Scientist: The site on this bacterial DUF2780 domain-containing protein is a mostly helical surface where charged side chains mix with nonpolar ones. How does a nanobody cover the greasy parts while compensating polar groups for the water they lose?

The target is: MSSFDIKEKTLDLIELLIKKLGINHQQAMGGAGLILQVAKDKLDGSDFSELAKHISGLDDILAAAPKSGGLMGSLGGLASGLGGGGDKIAMMTKLAGGFSKLDLGTDMIMKFFPVIETYFRKKGDDALDSVLNKITNKFG

The starting nanobody is: QVQLVESGGGLVQAGGSLRLSCAASGFTFSSKNFYWYRQAPGKEREWVAAILYIDDLTEYADSVKGRFTISRDNAKNTVYLQMNSLKPEDTAVYYCYVSTSRGYWGQGTQVTVSA

The two are predicted to dock like this:
Amino acid sequence: MSSFDIKEKTLDLIELLIKKLGINHQQAMGGAGLILQVAKDKLDGSDFSELAKHISGLDDILAAAPKSGGLMGSLGGLASGLGGGGDKIAMMTKLAGGFSKLDLGTDMIMKFFPVIETYFRKKGDDALDSVLNKITNKFG
Amino acid sequence: QVQLVESGGGLVQAGGSLRLSCAASGFTFSSKNFYWYRQAPGKEREWVAAILYIDDLTEYADSVKGRFTISRDNAKNTVYLQMNSLKPEDTAVYYCYVSTSRGYWGQGTQVTVSA
């Protein structure tokens, strides 16, 4: 059973988040959407496309992310700026604001990351490892 | 230097049990997810189990669920895979995996289950 070939029976990302974190559907969709939007903004298009191949309903998940207003929109623009430490802080600030709109504490951001990592690691795809390592390095 | 060292493999009869260990060093152990994969001869490597650093949450491949248990001991920087009710199709080299700044694999430990 190589790389857990594409099968319709695999547990999807939202189901895994709900099960492991004890959150509701809207919170799972919105939180995953925020994190995936940040990943889309930070990764080049080919790297993000590798993640996208394995996410059913990606457009719906991205659409569920709480919309940034004013300040968060500005910080999203700043995510492309200089400095590694500044990037991480700006990213975490954006996520904290969005998670707050979902009635999730900021500590929940740190719980989403390992669950999302596990979702992709279960796929076992060769191309995913490089992309996931880039994400782990940036967010961790 | 990041290192993962698997041990505990061997030859066992079907229905038997083995406990694999993965000793880790060179990084902050308690803040990482750990994964077990396996690779049978002539087959691609497949995921077996995961243990997350939050609340030691676990996940298992359907083929091993109910028979295998992944666990960790943060004091010993070691991950375990308890394998019960072993079947010949469990025969493989088992690998421990962690991602820090990059992916790291152990050397692997052979598990052979005779009919």
């Amino acid at each position: 059973m190589s790389s857990f070939d594409i099968k319709e029976k695999t547990l999807d990302l939202i189901e895994l988040l709900i099960k492991k974190l004890g959150i509701n559907h809207q919170q799972a969709m919105g939180g995953a959407g925020l994190i995936l939007q940040v990943a889309k903004d930070k990764l080049d298009g080919s790297d993000f496309s590798e993640l996208a191949k394995h996410i059913s309903g990606l457009d719906d998940i991205l659409a569920a992310a709480p919309k940034s207003g004013g300040l968060m929109g500005s910080l999203g623009g700043l995510a492309s700026g200089l400095g590694g430490g500044g990037d991480k802080i700006a990213m975490m600030t954006k996520l904290a604001g969005g998670f707050s709109k979902l009635d999730l504490g900021t500590d929940m951001i740190m719980k989403f990351f390992p669950v999302i990592e596990t979702y992709f690691r279960k796929k076992g795809d060769d191309a995913l490892d490089s992309v996931l390592n880039k994400i782990t390095n940036k967010f961790g | 230097q990041v290192q993962l060292v698997e041990s505990g493999g061997g030859l066992v009869q079907a229905g038997g049990s083995l406990r694999l260990s993965c000793a880790a060093s060179g990084f902050t152990f308690s803040s990482k997810n750990f994964y077990w994969y396996r690779q049978a001869p002539g087959k691609e490597r497949e995921w077996v189990a995961a243990i997350l650093y939050i609340d030691d949450l676990t996940e298992y491949a359907d083929s091993v669920k109910g028979r295998f248990t992944i666990s960790r001991d943060n004091a010993k920087n070691t991950v375990y895979l308890q394998m019960n009710s072993l079947k010949p199709e469990d025969t493989a080299v088992y690998y421990c995996y962690v991602s820090t700044s990059r992916g790291y694999w152990g050397q692997g430990t052979q598990v052979t289950v005779s009919a």

Colleague: Every structure and binding effect here is computed, not measured. Numbering runs sequentially along each chain, without an antibody scheme. Each variant is compared with the template, the best design so far.

Scientist: Rate the binder swap S101G, in CDR3, as positive, negative or null for affinity.

Colleague: Positive, the predictions say, so it enters the template. Serine only grazes target N133 and N137, and glycine grazes those and T136. Such faint contacts don't explain the gain, though glycine may let the loop settle more comfortably.

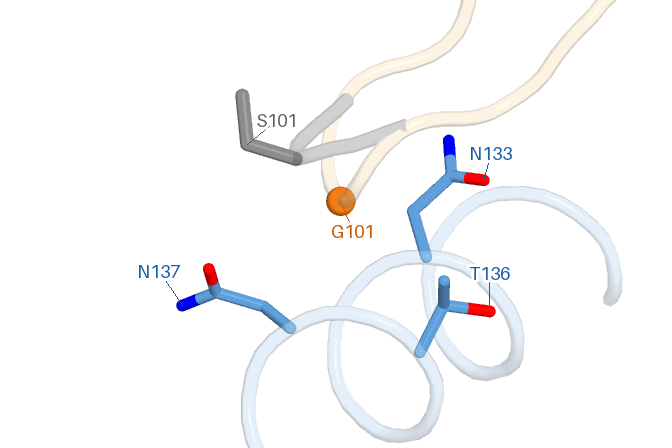
S101G near target N133, T136 and N137, with the old side chain gray, the new one orange and target residues blue. The close-ups each come from a single predicted structure, whose polar contacts are dashed; some don't hold up in repeat predictions, and the text doesn't count them.

Scientist: How does Y53T in CDR2, with Y97L in CDR3, change affinity?

Colleague: It is predicted to lower it sharply, so the template stays. Binder Y53 rests against target P114, while Y97 lies against target R121 and hydrogen-bonds to it and N133. The variant cannot be placed reliably. Both rings are gone and leucine lacks a hydroxyl, but neither swap can be blamed alone.

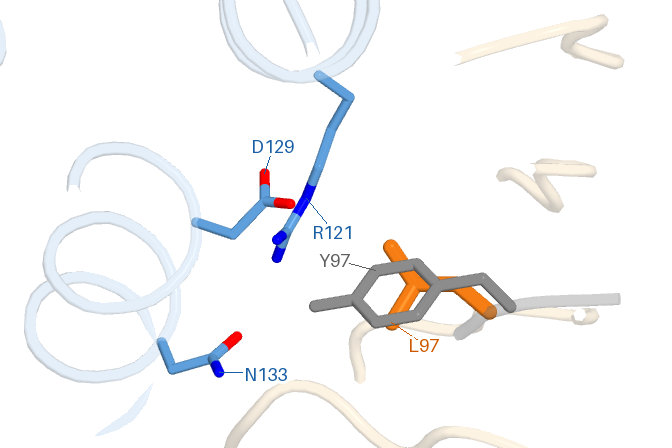
Y97L beside target R121, D129 and N133.

Scientist: For I54S, in CDR2, which way does binding move?

Colleague: Steeply downward in the predictions. Isoleucine sits against target K111 and P114, whereas serine keeps only K111. A small polar group probably cannot cover the nonpolar proline ring, and I54 stays.

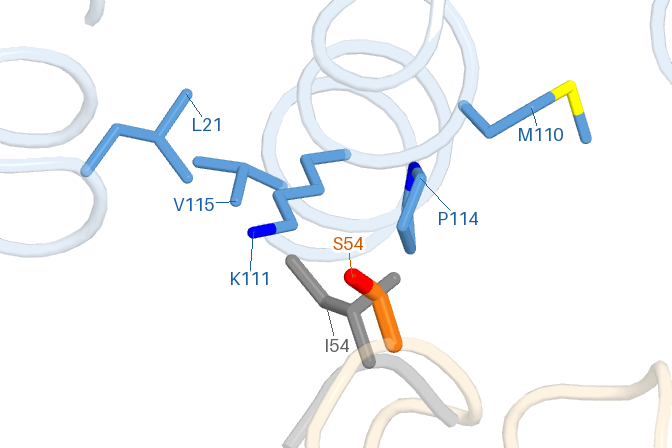
I54S with target M110, K111, P114 and V115.

Scientist: How would you rate I54D?

Colleague: Strongly negative for predicted affinity, and it is dropped. Aspartate might seem a partner for target K111, but no dependable binding arrangement emerges. Isoleucine's contacts suggest that this spot needs hydrocarbon against the lysine's stem and target P114.

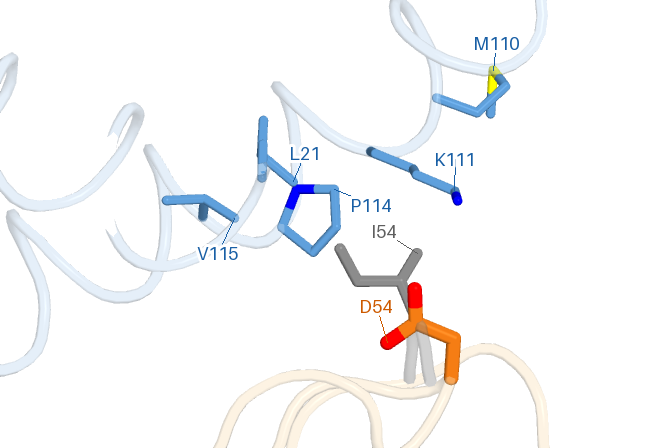
I54D laid onto the template's pose, near target M110, K111 and P114.

Scientist: What does Y35I, in CDR1, do to affinity?

Colleague: It is expected to lower it greatly, so Y35 remains. The tyrosine hydrogen-bonds to target T118 and presses against T118 and R121. The variant's placement is uncertain, but isoleucine offers neither a hydroxyl nor a flat ring, which may explain the loss.

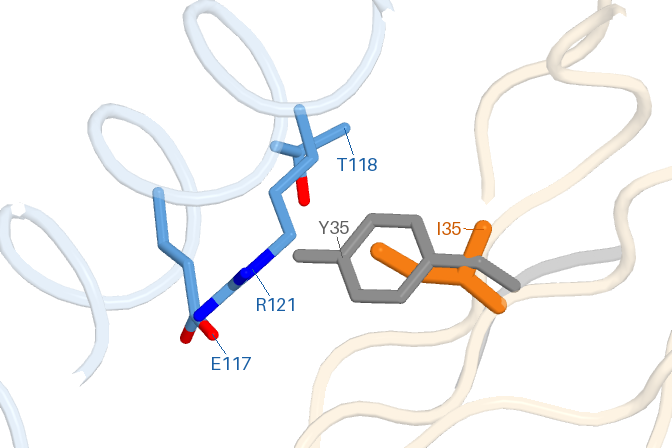
Y35I beside target E117, T118 and R121.

Scientist: Which direction does binding take with L52M, in CDR2?

Colleague: Upward: predicted binding improves, and M52 joins the template. Both side chains lie against target P114, V115 and T118, while binder Y35 gains a hydrogen bond to target E117. Flexible methionine may fit the patch differently, but its unchanged partners leave the cause unclear.

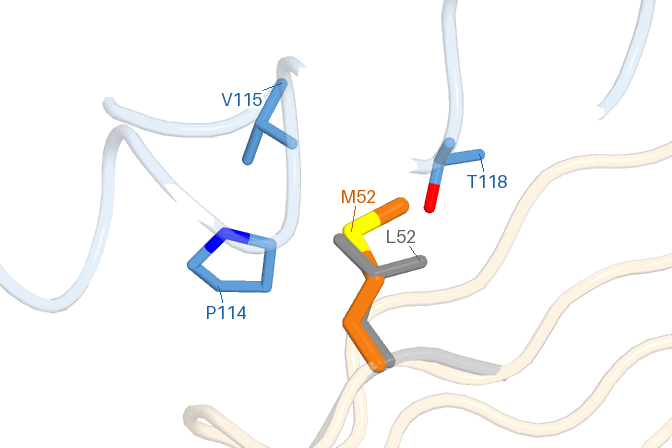
L52M with target P114, V115 and T118.

Scientist: Rate I54Y together with G101N.

Colleague: Negative, as modelled, and neither is kept. Binder Y54 holds target K111 but loses P114. Binder N101 brushes target N133 and N137 without glycine's light touch on T136. Losing P114 echoes I54S, although the paired swaps prevent a firm attribution.

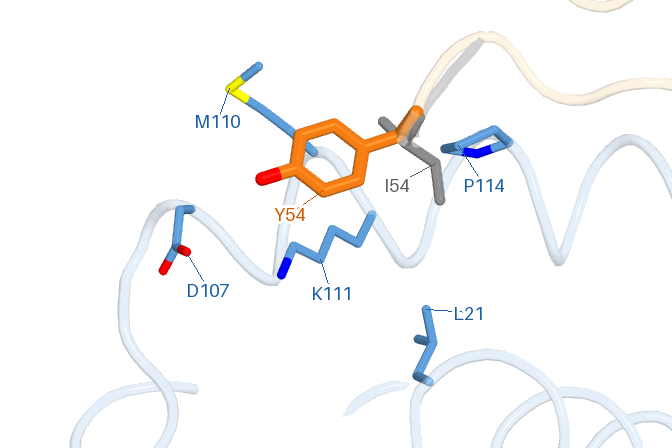
I54Y near target M110, K111 and P114.

Scientist: How does affinity respond to Y35W plus E59F, in CDR2?

Colleague: Computed affinity falls a long way, and the template stands. Binder Y35 contacts target E117, T118 and R121, hydrogen-bonding to E117, while binder E59 forms salt bridges with target K20 and K122. The variant has no trustworthy pose. Lost charge pairing, tryptophan's bulk or both could be responsible.

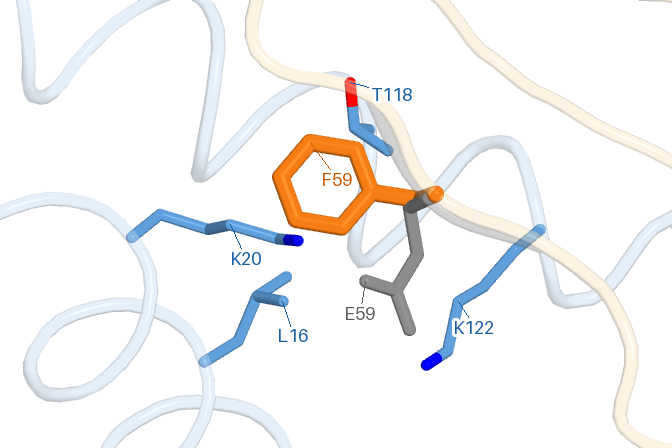
E59F laid onto the template's pose, near target L16, K20 and K122.

Scientist: For L57M in CDR2 with G103P in CDR3, what is the direction?

Colleague: Upward for predicted binding, and both carry forward. Binder L57 rests on target K20, and methionine also reaches L21 and V115. Position 103 just skims target N133 either way. Elsewhere, binder I54 gains contact with target M110, E59 a salt bridge to target K19, and Y97 a hydrogen bond to target D129. Wider nonpolar coverage is a plausible cause, but neither swap is isolated.

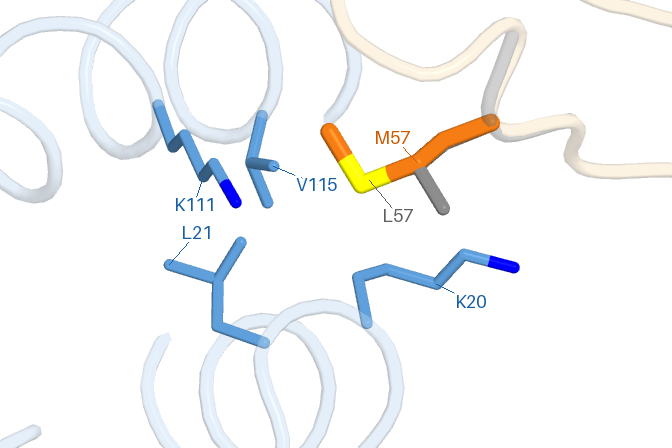
L57M with target K20, L21 and V115.

Scientist: Is P103S positive, negative or null?

Colleague: Positive, by prediction, and the template takes S103. Serine turns proline's glancing contact with target N133 into a hydrogen bond, as suits a hydroxyl facing an amide. That apparently outweighs losing the bonds from binder Y35 to target E117 and binder Y97 to target D129.

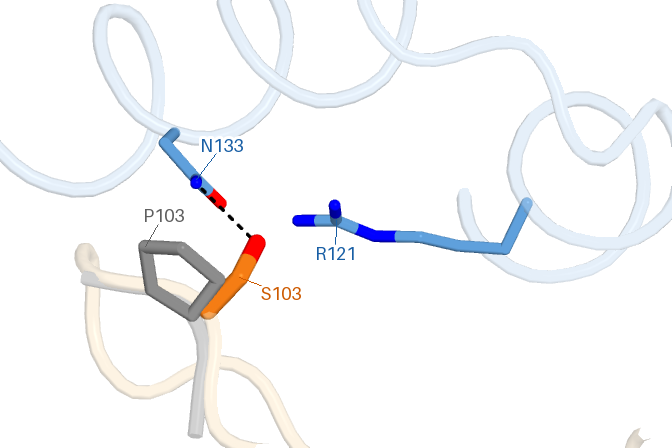
P103S beside target R121 and N133.

Scientist: How does S103G change affinity?

Colleague: It lowers modelled affinity, so serine stays. Glycine hardly reaches target N133, and that hydrogen bond disappears. Binder Y35 regains its bond to target E117 without rescuing the variant, which supports a role for the serine hydroxyl.

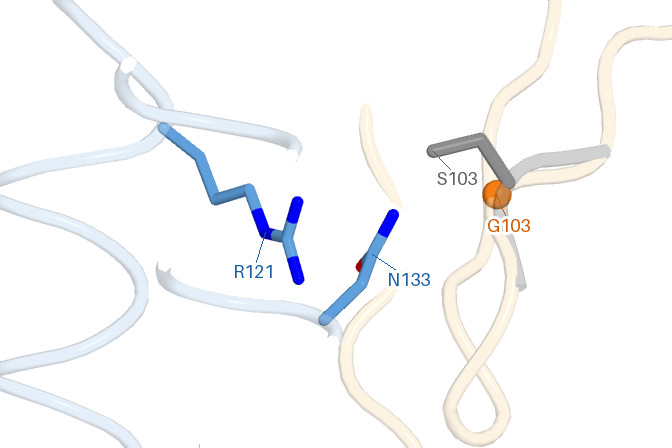
S103G beside target R121 and N133.

Scientist: Which way does binding go with A50W, in CDR2, plus Y97W?

Colleague: Far downward, as computed, and both are discarded. Binder A50 scarcely meets target T118, while Y97 leans on target R121 and hydrogen-bonds to it. The variant's contacts cannot be read with confidence. Either bulky indole might crowd the interface.

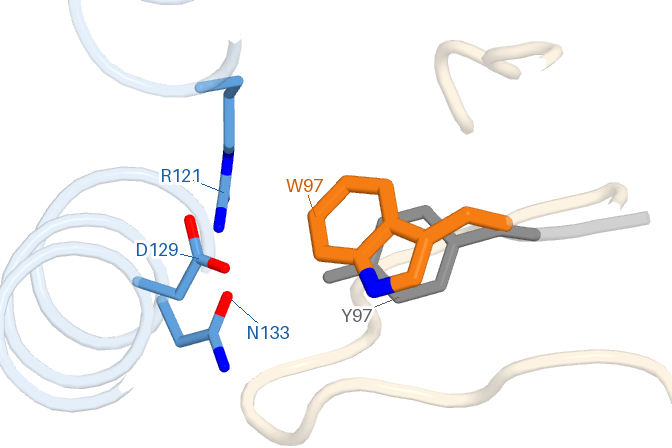
Y97W with target R121, D129 and N133.

Scientist: Rate Y35R combined with D55L, in CDR2.

Colleague: Strongly negative in the predictions, leaving the template unchanged. Binder Y35 lies against target T118 and R121, and binder D55 pairs with target K111. No convincing complex emerges for the variant. Arginine could repel R121, and leucine cannot form a salt bridge, but their effects are not separable.

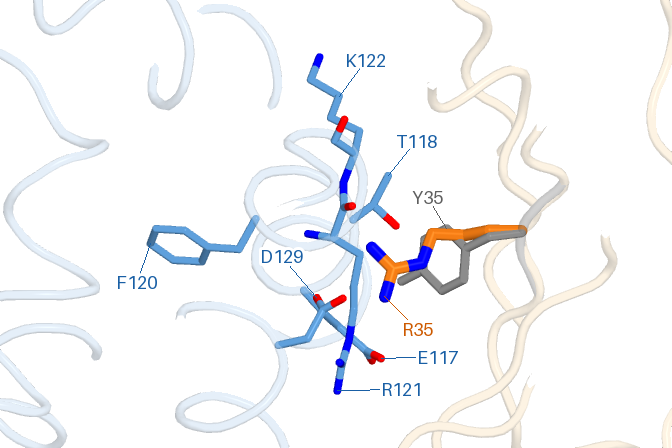
Y35R laid onto the template's pose, near target E117, T118 and R121.

Scientist: What does M52T do to affinity?

Colleague: It is predicted to leave it about unchanged, and the template keeps methionine. Threonine retains target P114 but gives up V115 and T118. Binder N33 also loses its hydrogen bond to T118, while binder A50 settles against that residue. Binder Y35 bonds to target E117, and E59 trades target K19 for K122. These adjustments may offset the smaller side chain.

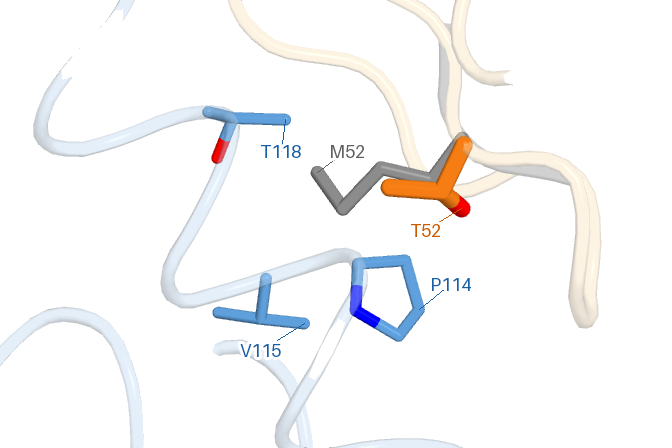
M52T with target P114, V115 and T118.

Scientist: For E59W, what is the direction of any change?

Colleague: Downward: predicted binding deteriorates badly, so E59 stays. Tryptophan still lies against target L16 and K20, but the salt bridges to K19 and K20 vanish. Binder N33 loses its packing against target P114 and E117 and its hydrogen bond to E117, although Y35 gains one to target T118. Packing seems a poor substitute for charge here.

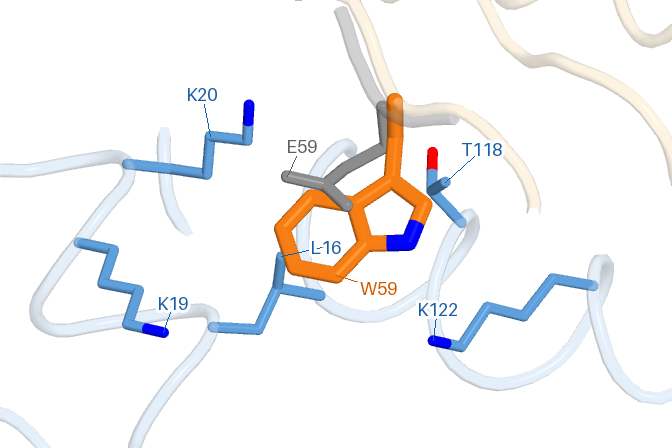
E59W near target L16, K19, K20 and K122.

Scientist: How do you rate A50Y?

Colleague: Strongly negative for computed affinity, so alanine remains. Where alanine barely reaches target T118, tyrosine presses against it and forms a hydrogen bond, and binder E59 gains a salt bridge to target K122. However, binder N33 loses its own bond to T118 and its packing against target P114 and E117. The larger ring may win local contacts by displacing CDR1.

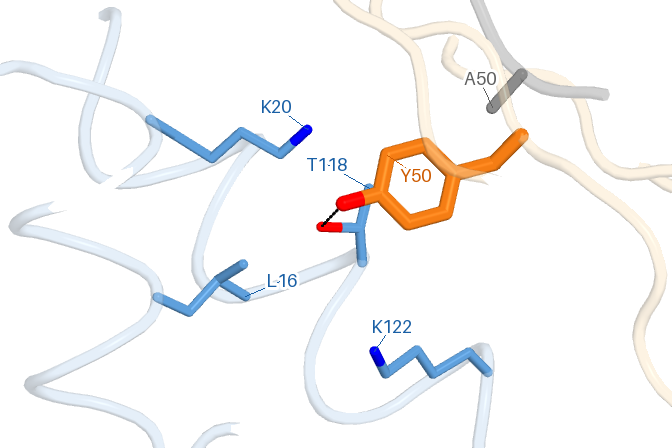
A50Y with target L16, K20, T118 and K122.

Scientist: Which design comes out best overall?

Colleague: The one carrying L52M, L57M, S101G and G103S relative to the start. Its predicted binding is far better, and its interface is modelled with confidence.

Its sequence is: QVQLVESGGGLVQAGGSLRLSCAASGFTFSSKNFYWYRQAPGKEREWVAAIMYIDDMTEYADSVKGRFTISRDNAKNTVYLQMNSLKPEDTAVYYCYVSTGRSYWGQGTQVTVSA

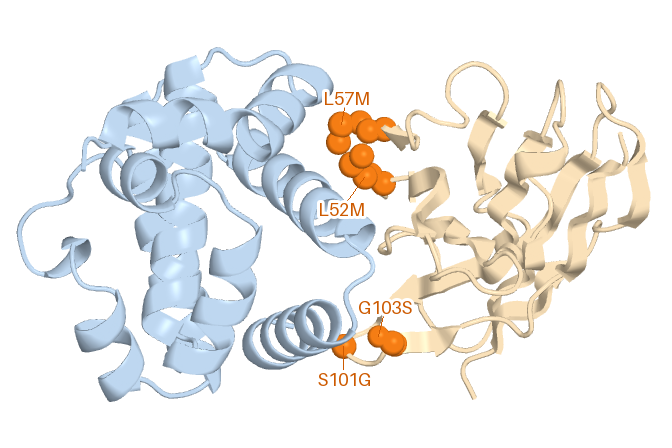
The whole final complex, with the target pale blue, the binder pale orange and side chains that differ from the start as orange spheres.

Scientist: So what does this target want from a binder?

Colleague: The predictions favor nonpolar CDR2 side chains over target L21, M110, P114 and V115. That means isoleucine at binder position 54 and methionine at 52, though threonine is tolerated there. Methionine at 57 also fits, but its support comes from a paired swap.

Around that patch, they favor an acidic residue at binder position 59 facing target K19 and K20, a small hydrogen-bonding residue at 103 for target N133, and glycine at 101. Binder Y35 is best kept against target T118 and R121. Binder Y53, D55 and Y97 look worth keeping too, although they change only in paired swaps.

The things to avoid are serine or aspartate at binder position 54, removing the charge at 59, and large rings at 50 or 59. A new contact appears to be a poor bargain if it loosens binder N33's hold on target P114, E117 and T118.